# Fitting a helical minibinder to an elongation factor domain

A glutamate sits on a strand of the target, its acidic side chain right beside a greasy patch of leucine and alanine. That meeting of charge and grease belongs to a Streptomyces protein containing a translation elongation factor EFG/EF2 domain, and our binder is a 90-residue miniprotein that lays two helices against it. Every structure and binding outcome here is computed by a predictive model, and none is measured.

The target sequence: MANGRSITGRPEPAVVTALPRAVPGIRVCVRLNLGGCGPYAHIVADVEPPGPVGGLELLSAVPEELLPREHLPALREGLLEGLDGVAAAVLVTGGHYHDVDSCDLGYLIAGRQAGRAALVGAGLLPPGEAETLRWASWPGRPRPRRGRTDRRP

The starting binder: VDLLDPNGPGPGGRRRRELIRLLEAADSHRRAIPLINRIIARLQRELAEAIGAGDRPEQRRVASKLRDIRQALEETKQRLAEVERQLRAL

Structure prediction before any mutation:
């Protein structure tokens, strides 16, 4: 046994556990749709540094009709995955809801992309990670690698 | 038969489910307001910085965001008041 305490360095927690700056105006509109019946979710959110409790706090500034409470668990799960252990406070400020197309899978995907968008926008992920965020947009989103492309849907 | 069972089929069950839904909505709106106020404070600081830098495009962008988030604050307050009115009616 070494007199150094730590071969494993156990009390070395994750260094960045909190979102270091706000990433406002993240819009995610998931449309995985080939025949009008596909996962849909549309949210607009501000992602802020966490409150005093830490962890992820998900709050809504929209009426339930735009983000029914039944979908909040899926949205939260997606955000947890996308933020990858980084604490944040998320305020939903807008959205759109379809009675038929909106579903938990859509909100899970939307949360994942919003969480990763927040990491890119806060500087915790390389700008190139934005290329994987097909349904997310926000002010300051890094430009595509080539500045010019005709591949608009 | 428990008329207040939130999963029950009768009017007491429907009222109980509605009560729970309204209480959760009110709690969400109440907690959102401090977060919105923090966002407003940040945007106000960003606007002052843009003014000091003479950055007119940035001034316009931040002012626009500030208008939008202030509107979200007012709408959240209105929804909270409406939920509170509905709670009192139960």
């Amino acid at each position: 046994m070494a007199n150094g305490r730590s071969i494993t360095g156990r009390p070395e927690p994750a260094v960045v556990t909190a979102l270091p700056r706000a990433v406002p105006g993240i819009r995610v509109c998931v449309r995985l749709n080939l025949g009008g019946c596909g996962p849909y979710a549309h949210i607009v959110a501000d992602v802020e540094p966490p409150g005093p409790v830490g962890g992820l706090e998900l709050l809504s500034a929209v009426p339930e009709e735009l983000l029914p409470r039944e979908h909040l668990p899926a949205l939260r799960e997606g955000l947890l995955e996308g933020l990858d252990g980084v604490a944040a406070a998320v305020l939903v400020t807008g959205g759109h809801y379809h009675d038929v197309d909106s579903c938990d899978l859509g909100y899970l995907i939307a949360g994942r992309q919003a969480g990763r968008a927040a990491l890119v926008g806060a500087g915790l992920l390389p700008p190139g990670e934005a290329e994987t965020l097909r349904w997310a947009s926000w002010p300051g989103r890094p430009r595509p690698r080539r500045g010019r492309t005709d591949r608009r849907p | 038969v428990d008329l207040l069972d939130p999963n029950g089929p009768g009017p007491g069950g429907r009222r109980r489910r509605e009560l729970i839904r309204l209480l959760e909505a009110a709690d969400s709106h109440r907690r959102a307001i401090p977060l919105i106020n923090r966002i407003i404070a940040r945007l106000q600081r960003e606007l002052a910085e843009a003014i000091g830098a003479g950055d007119r495009p940035e001034q316009r962008r931040v002012a626009s965001k500030l208008r939008d988030i202030r509107q979200a604050l007012e709408e959240t307050k209105q929804r909270l008041a409406e939920v509170e009115r509905q709670l009192r009616a139960l």

The glutamate is target Glu48, and the patch is Leu59, Ala89 and Leu91. Each step makes one or two substitutions in the incumbent, meaning the best design so far, and compares the result with it.

## Where the second helix meets the target

Step 1 is I69H, and following it the complex shows greatly improved predicted binding. Binder Ile69, on helix 2, only grazes target Asp46 and Thr93, whereas His69 makes a hydrogen bond to Asp46. An isoleucine has nothing to offer a carboxylate, so the likely gain is that an acidic group on the target now has a polar partner. The His69 design becomes the incumbent.

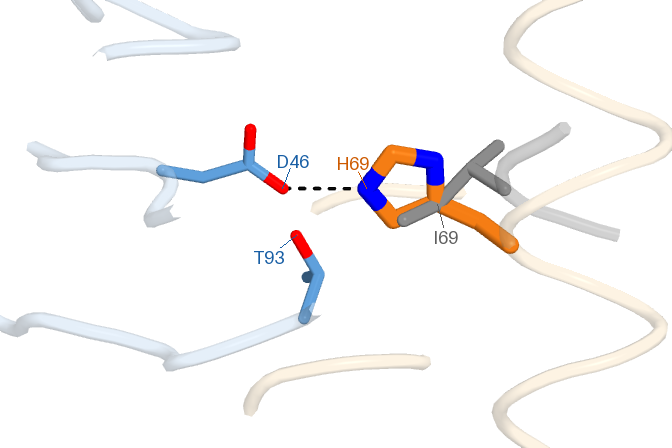
I69H beside target Asp46 and Thr93, with the old side chain in gray, the new one in orange and target residues in blue. These views use one predicted model apiece and draw its polar contacts as dashes; the discussion ignores those that don't recur across predictions.

Step 2 tries R79M, and predicted affinity goes down. Binder Arg79, further along helix 2, rests against Val62 and Pro63 in a target loop and hydrogen bonds to the backbone of Ala61. Methionine lies against the same residues but cannot donate that bond, which suggests that covering this loop is only part of the arginine's job. Arg79 stays.

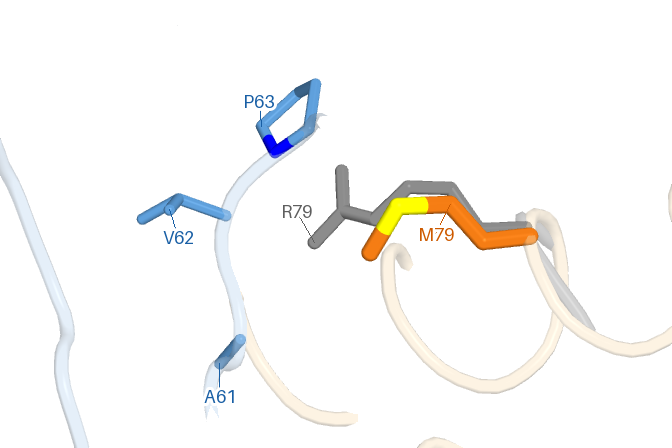
R79M with target Ala61, Val62 and Pro63.

## The first helix across the strands

If I had to sum up the prediction for step 3, A32W, in two words, they would be much worse. Binder Ala32, on helix 1, lightly brushes target Leu59, Ser60 and Leu91. With tryptophan there, the binder has no reliable placement on the target. A light contact can look like room to grow, but this space is probably too shallow for a large ring system. The alanine is kept.

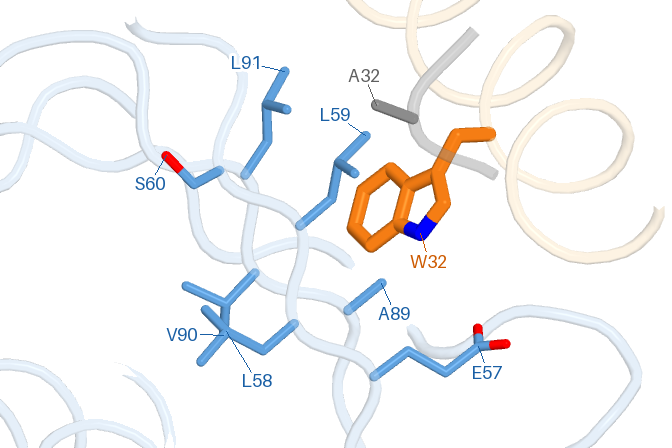
A32W among target residues including Leu59, Ser60 and Leu91.

In step 4, the binder with I39Y is predicted to underperform the incumbent by a wide margin. Binder Ile39 leans on target Glu48 and Leu91, just where charge meets grease. The tyrosine variant gives no trustworthy complex to inspect, though a long, rigid ring may simply not fit where a compact branched chain does. Ile39 remains.

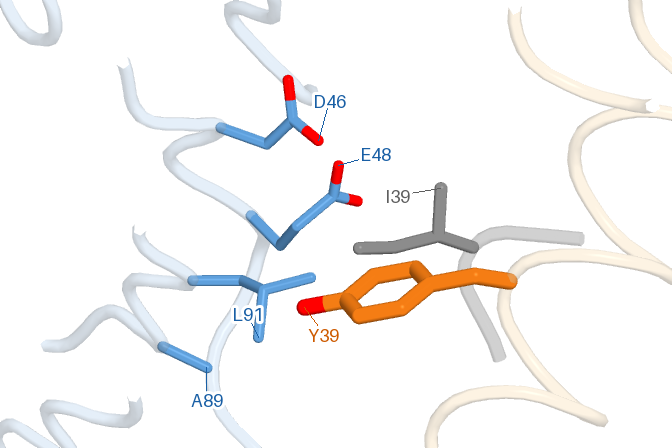
I39Y, laid onto the earlier design's pose, near target Asp46, Glu48, Ala89 and Leu91.

Step 5 pairs R31V with I36F and gives a far weaker predicted hit than the incumbent. Binder Arg31 forms a salt bridge with target Glu57 while lying against Leu59, and binder Ile36 presses on target Leu91. Valine gives up both charge and reach, and phenylalanine adds bulk over the patch. Either could explain why the model can no longer place the binder with confidence, and both are dropped.

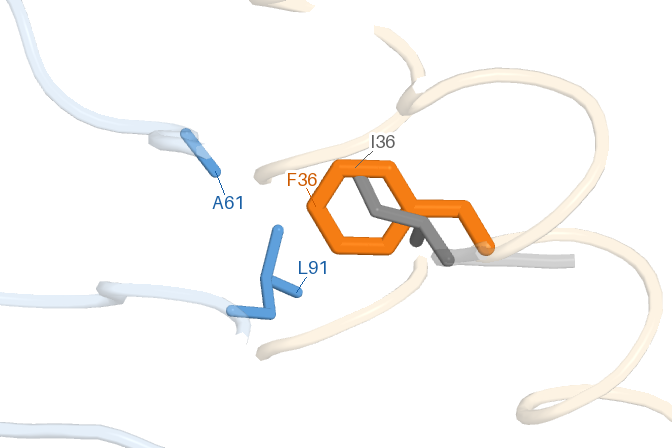
I36F, laid onto the earlier design's pose, with target Ala61 and Leu91.

Step 6 brings in A25W and R38Q; the binder is now expected to bind much less readily. Trp25 settles against target Arg69, which Ala25 hardly reaches. Meanwhile, binder Arg38 loses its hydrogen bond to the backbone of target Pro49, and the glutamine replacing it only skims Glu48. The lost bond is a plausible cause, but the tryptophan could carry a cost of its own. Neither substitution is kept.

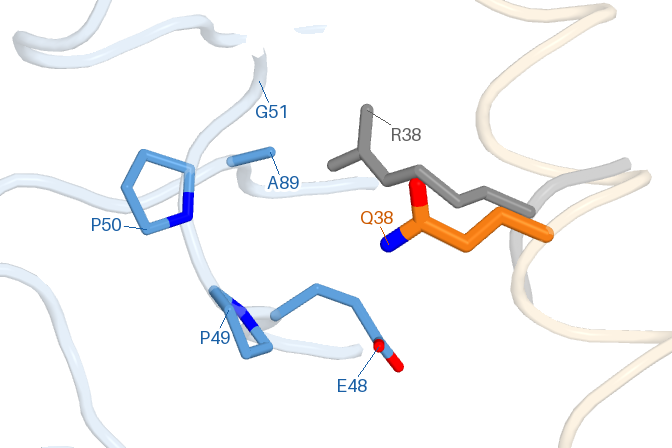
R38Q beside target Glu48, Pro49, Pro50, Gly51 and Ala89.

## The central patch and its flanking loops

Following L35N and R79L in step 7, the complex shows severely impaired predicted binding. Binder Leu35 sits in the middle of the hydrophobic patch, against target Leu59, Ala89 and Leu91, where a polar asparagine would find little to bond with. Leucine at binder position 79 cannot supply the hydrogen bond to target Ala61. The variant's position on the target is uncertain, so these are chemical inferences, and the incumbent stands.

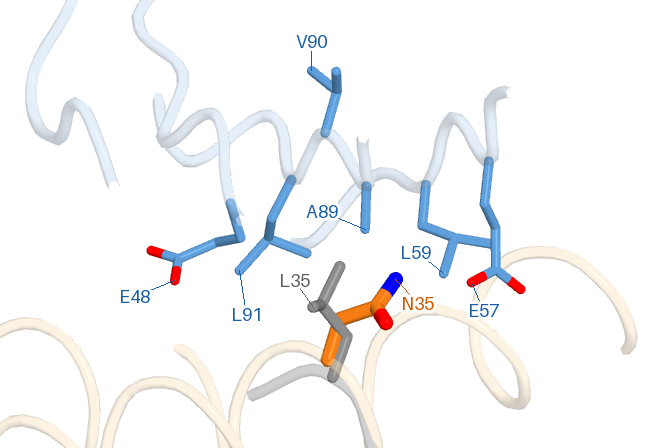
L35N, laid onto the earlier design's pose, facing target residues including Leu59, Ala89 and Leu91.

Step 8 combines R38Y and R79N, and predicted affinity falls steeply. In the incumbent, both arginines hydrogen bond to target backbone, Arg38 at Pro49 and Arg79 at Ala61. Tyrosine and asparagine can donate hydrogen bonds too, yet no convincing complex emerges. Arginine's flexible reach or its charge may matter at one or both sites, and both arginines stay.

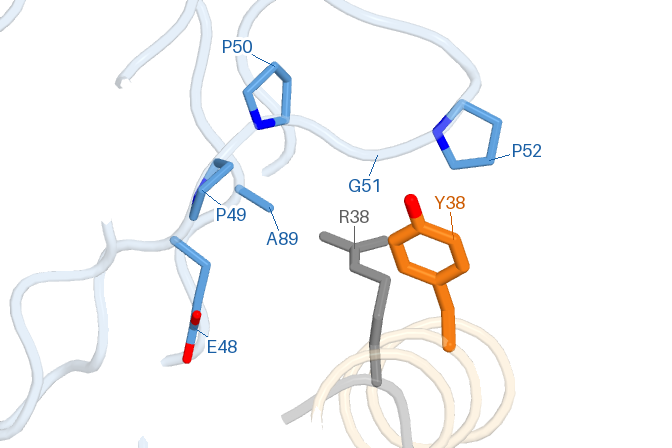
R38Y near the target stretch from Glu48 to Pro52, along with Ala89.

For step 9, I39K with R79A, my short summary of the prediction is far worse. Lysine puts a charge where binder Ile39 meets target Glu48 and Leu91, and alanine strips away the side chain that holds the target loop from Ala61 to Pro63. The model finds no dependable way to seat this binder. The pair is discarded, without revealing how the blame divides.

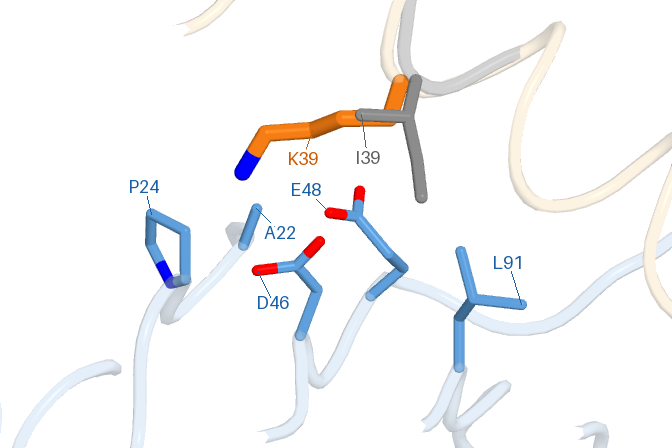
I39K, laid onto the earlier design's pose, with target Ala22, Pro24, Asp46, Glu48 and Leu91.

Step 10 makes I39K alone, and this binder is predicted to fall far short of the incumbent. It again lacks a reliable placement, so the lysine is enough to do that even with binder Arg79 intact. A positive charge near target Glu48 sounds attractive, but the isoleucine also covers Leu91. That close nonpolar fit is apparently worth more than a possible salt bridge, and Ile39 is retained.

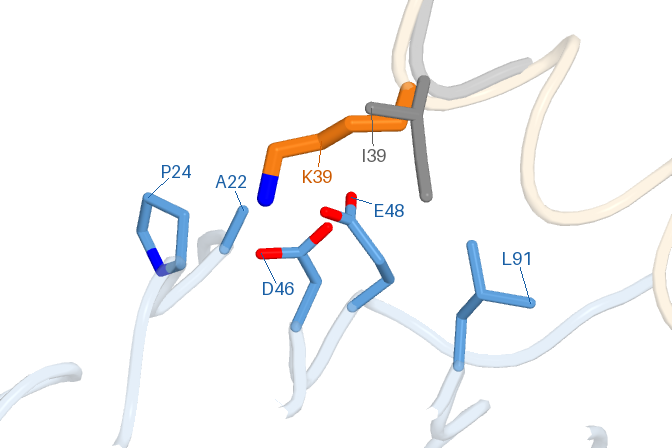
I39K as a single substitution, overlaid on the earlier pose near target Asp46, Glu48 and Leu91.

## The edge near target Arg69

Step 11, S28Q with I36V, yields a predicted hit comparable to the incumbent. Binder Ser28 makes only glancing contact with target Leu59, Ser60 and Arg69, while Gln28 rests properly on Leu59. Binder Val36 keeps the isoleucine's contact with target Leu91. Both substitutions may be neutral, or a gain may offset a loss. With no clear advantage, neither is carried forward.

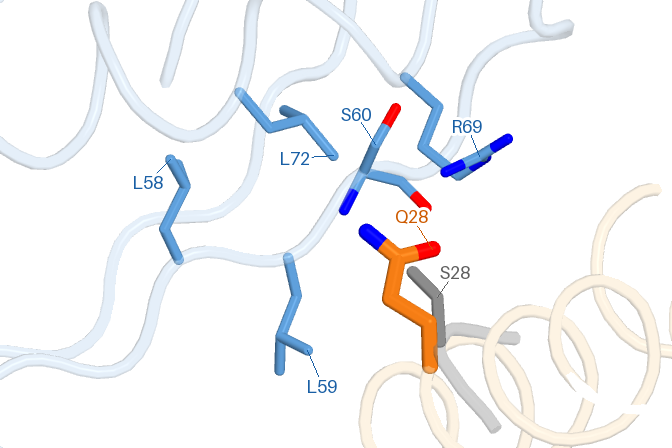
S28Q with target Leu58, Leu59, Ser60, Arg69 and Leu72.

Step 12 introduces A25M and N37Q; the binder is now predicted to bind more readily. Met25 lies against target Arg69, which the alanine scarcely meets, while binder position 37 has no lasting target contact before or after. A flexible methionine suits the hydrocarbon stem of an arginine, making it the likelier contributor. Still, it is not tested alone, and Trp25 reaches the same residue in the losing pair of step 6. Both substitutions join the incumbent.

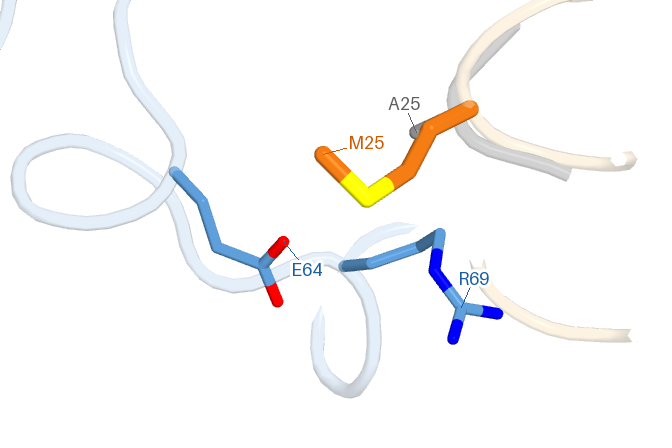
A25M beside target Glu64 and Arg69.

## Charged residues along the first helix

Following R42Q in step 13, the modelled complex shows sharply impaired binding. Binder Arg42 rests on target Ala22 and forms a salt bridge with Glu48. Glutamine is polar but shorter and uncharged, and with it the binder has no well-defined position. Since this is a lone substitution, the arginine itself matters to the prediction, most likely through that salt bridge. It stays.

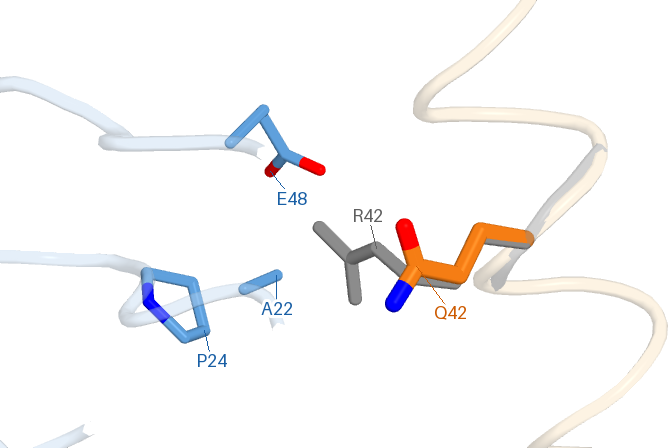
R42Q, laid onto the earlier design's pose, with target Ala22, Pro24 and Glu48.

Step 14 couples R21E with I39K, and predicted affinity drops a long way. In the starting design, binder Arg21 bonds to target Arg69 through a backbone hydrogen bond while bringing like charges close, so a charge reversal has some appeal. In the incumbent, however, Arg21 makes no persistent target contact. The variant cannot be placed reliably, which I39K alone also causes, so we learn little about Glu21. The pair is rejected.

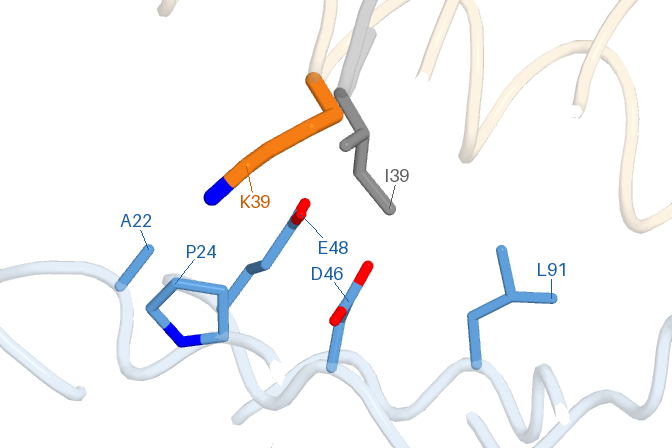
I39K among target Ala22, Pro24, Asp46, Glu48 and Leu91.

Step 15 is E24Q with R42F, and in brief, the computed verdict is much worse. Binder Glu24 starts out in a salt bridge with target Arg69 but only brushes it in the incumbent. Binder Arg42 still pairs with target Glu48, something phenylalanine cannot do. There is no credible bound structure to examine, but step 13 makes the loss of the arginine the stronger suspect. The incumbent is unchanged.

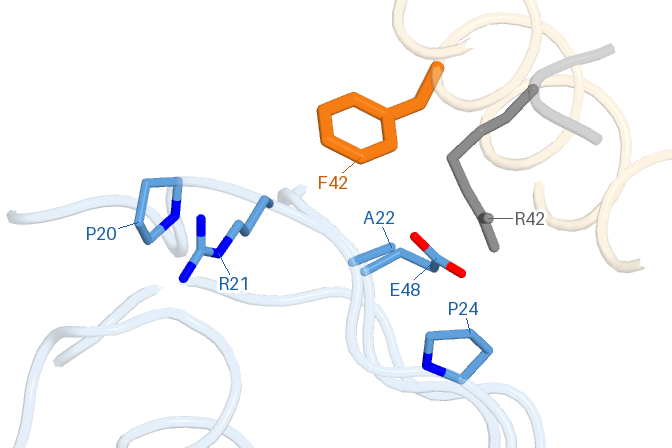
R42F near target residues including Ala22, Pro24 and Glu48.

In step 16, the binder with R21K and I39F is expected to trail the incumbent badly. R21K preserves the charge of a binder residue with no stable hold on the target, while I39F puts a ring where isoleucine fits against target Glu48 and Leu91. The binding arrangement again becomes uncertain. Alongside the tyrosine result, this hints that position 39 depends on shape as well as hydrophobicity, although phenylalanine is not tested alone. Neither is adopted.

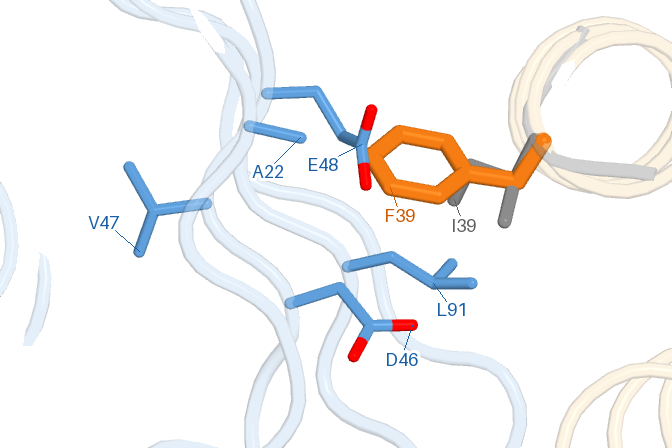
I39F, laid onto the earlier design's pose, with target residues including Asp46, Glu48 and Leu91.

## Outside the contact surface

Step 17 combines G8D and K65S, giving a stronger predicted hit than the incumbent. Binder position 8 lies in a loop and position 65 on helix 2, and neither touches the target consistently before or after. The contacts do not explain this gain. Both substitutions make the binder's net charge more negative, and replacing glycine can restrict a loop, but any link to the outcome is speculation. Both are kept.

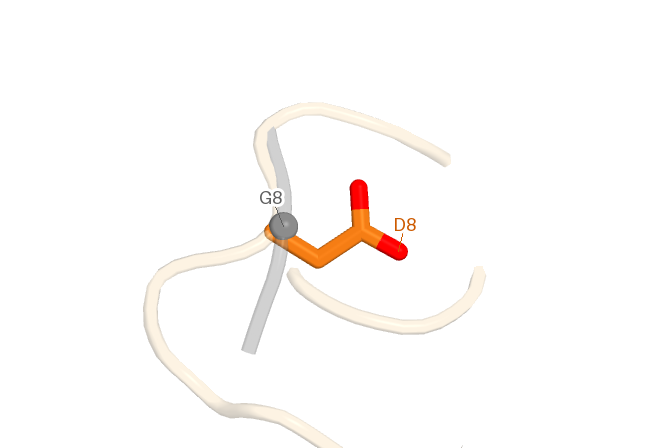
G8D, with the old binder laid onto the new pose and no target residue close enough to be drawn.

## The interface as a whole

The best design overall carries G8D, A25M, N37Q, K65S and I69H. Its predicted binding is far better than that of the starting binder, and its interface is modelled with confidence.

The final binder: VDLLDPNDPGPGGRRRRELIRLLEMADSHRRAIPLIQRIIARLQRELAEAIGAGDRPEQRRVASSLRDHRQALEETKQRLAEVERQLRAL

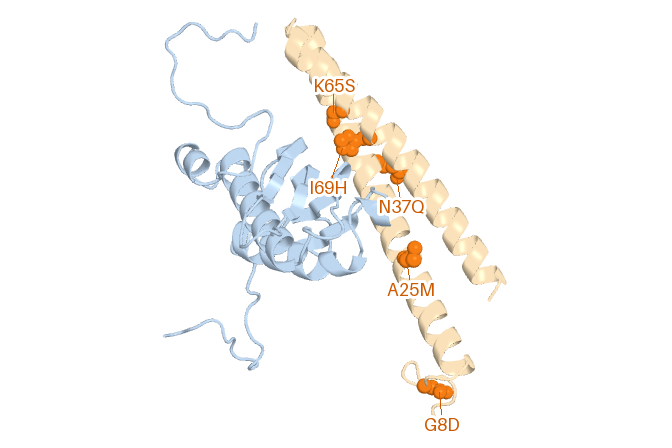
The whole final complex, with the target in pale blue, the binder in pale orange and the side chains that differ from the start as orange spheres.

The predictions favor compact aliphatic side chains over the target's strands. Binder Leu35 covers target Leu59, Ala89 and Leu91 and reaches Glu48, binder Ile36 rests on Leu91, and binder Ile39 fits against Asp46, Glu48 and Leu91. Valine appears tolerable at position 36, at least alongside Gln28.

Around that core, they favor specific polar partners. Binder Arg42 and Arg31 form salt bridges with target Glu48 and Glu57, respectively, while binder Arg38 and Arg79 hydrogen bond to the target backbone at Pro49 and Ala61. Binder His69, which brings the largest predicted gain, bonds to target Asp46. Methionine at binder position 25 may help near target Arg69, though it is not among the final design's main contacts.

The predictions argue against a bulky ring at binder position 32, lysine or aromatics at 39, and giving up the arginines at 42 and 79. With less certainty, because those substitutions come only in pairs, they also discourage a polar residue at 35, a ring at 36, and the loss of Arg31 or Arg38. What they favor on this target is a snug, modestly sized hydrophobic center, with hydrogen bond donors reaching the acids and loop backbone around it.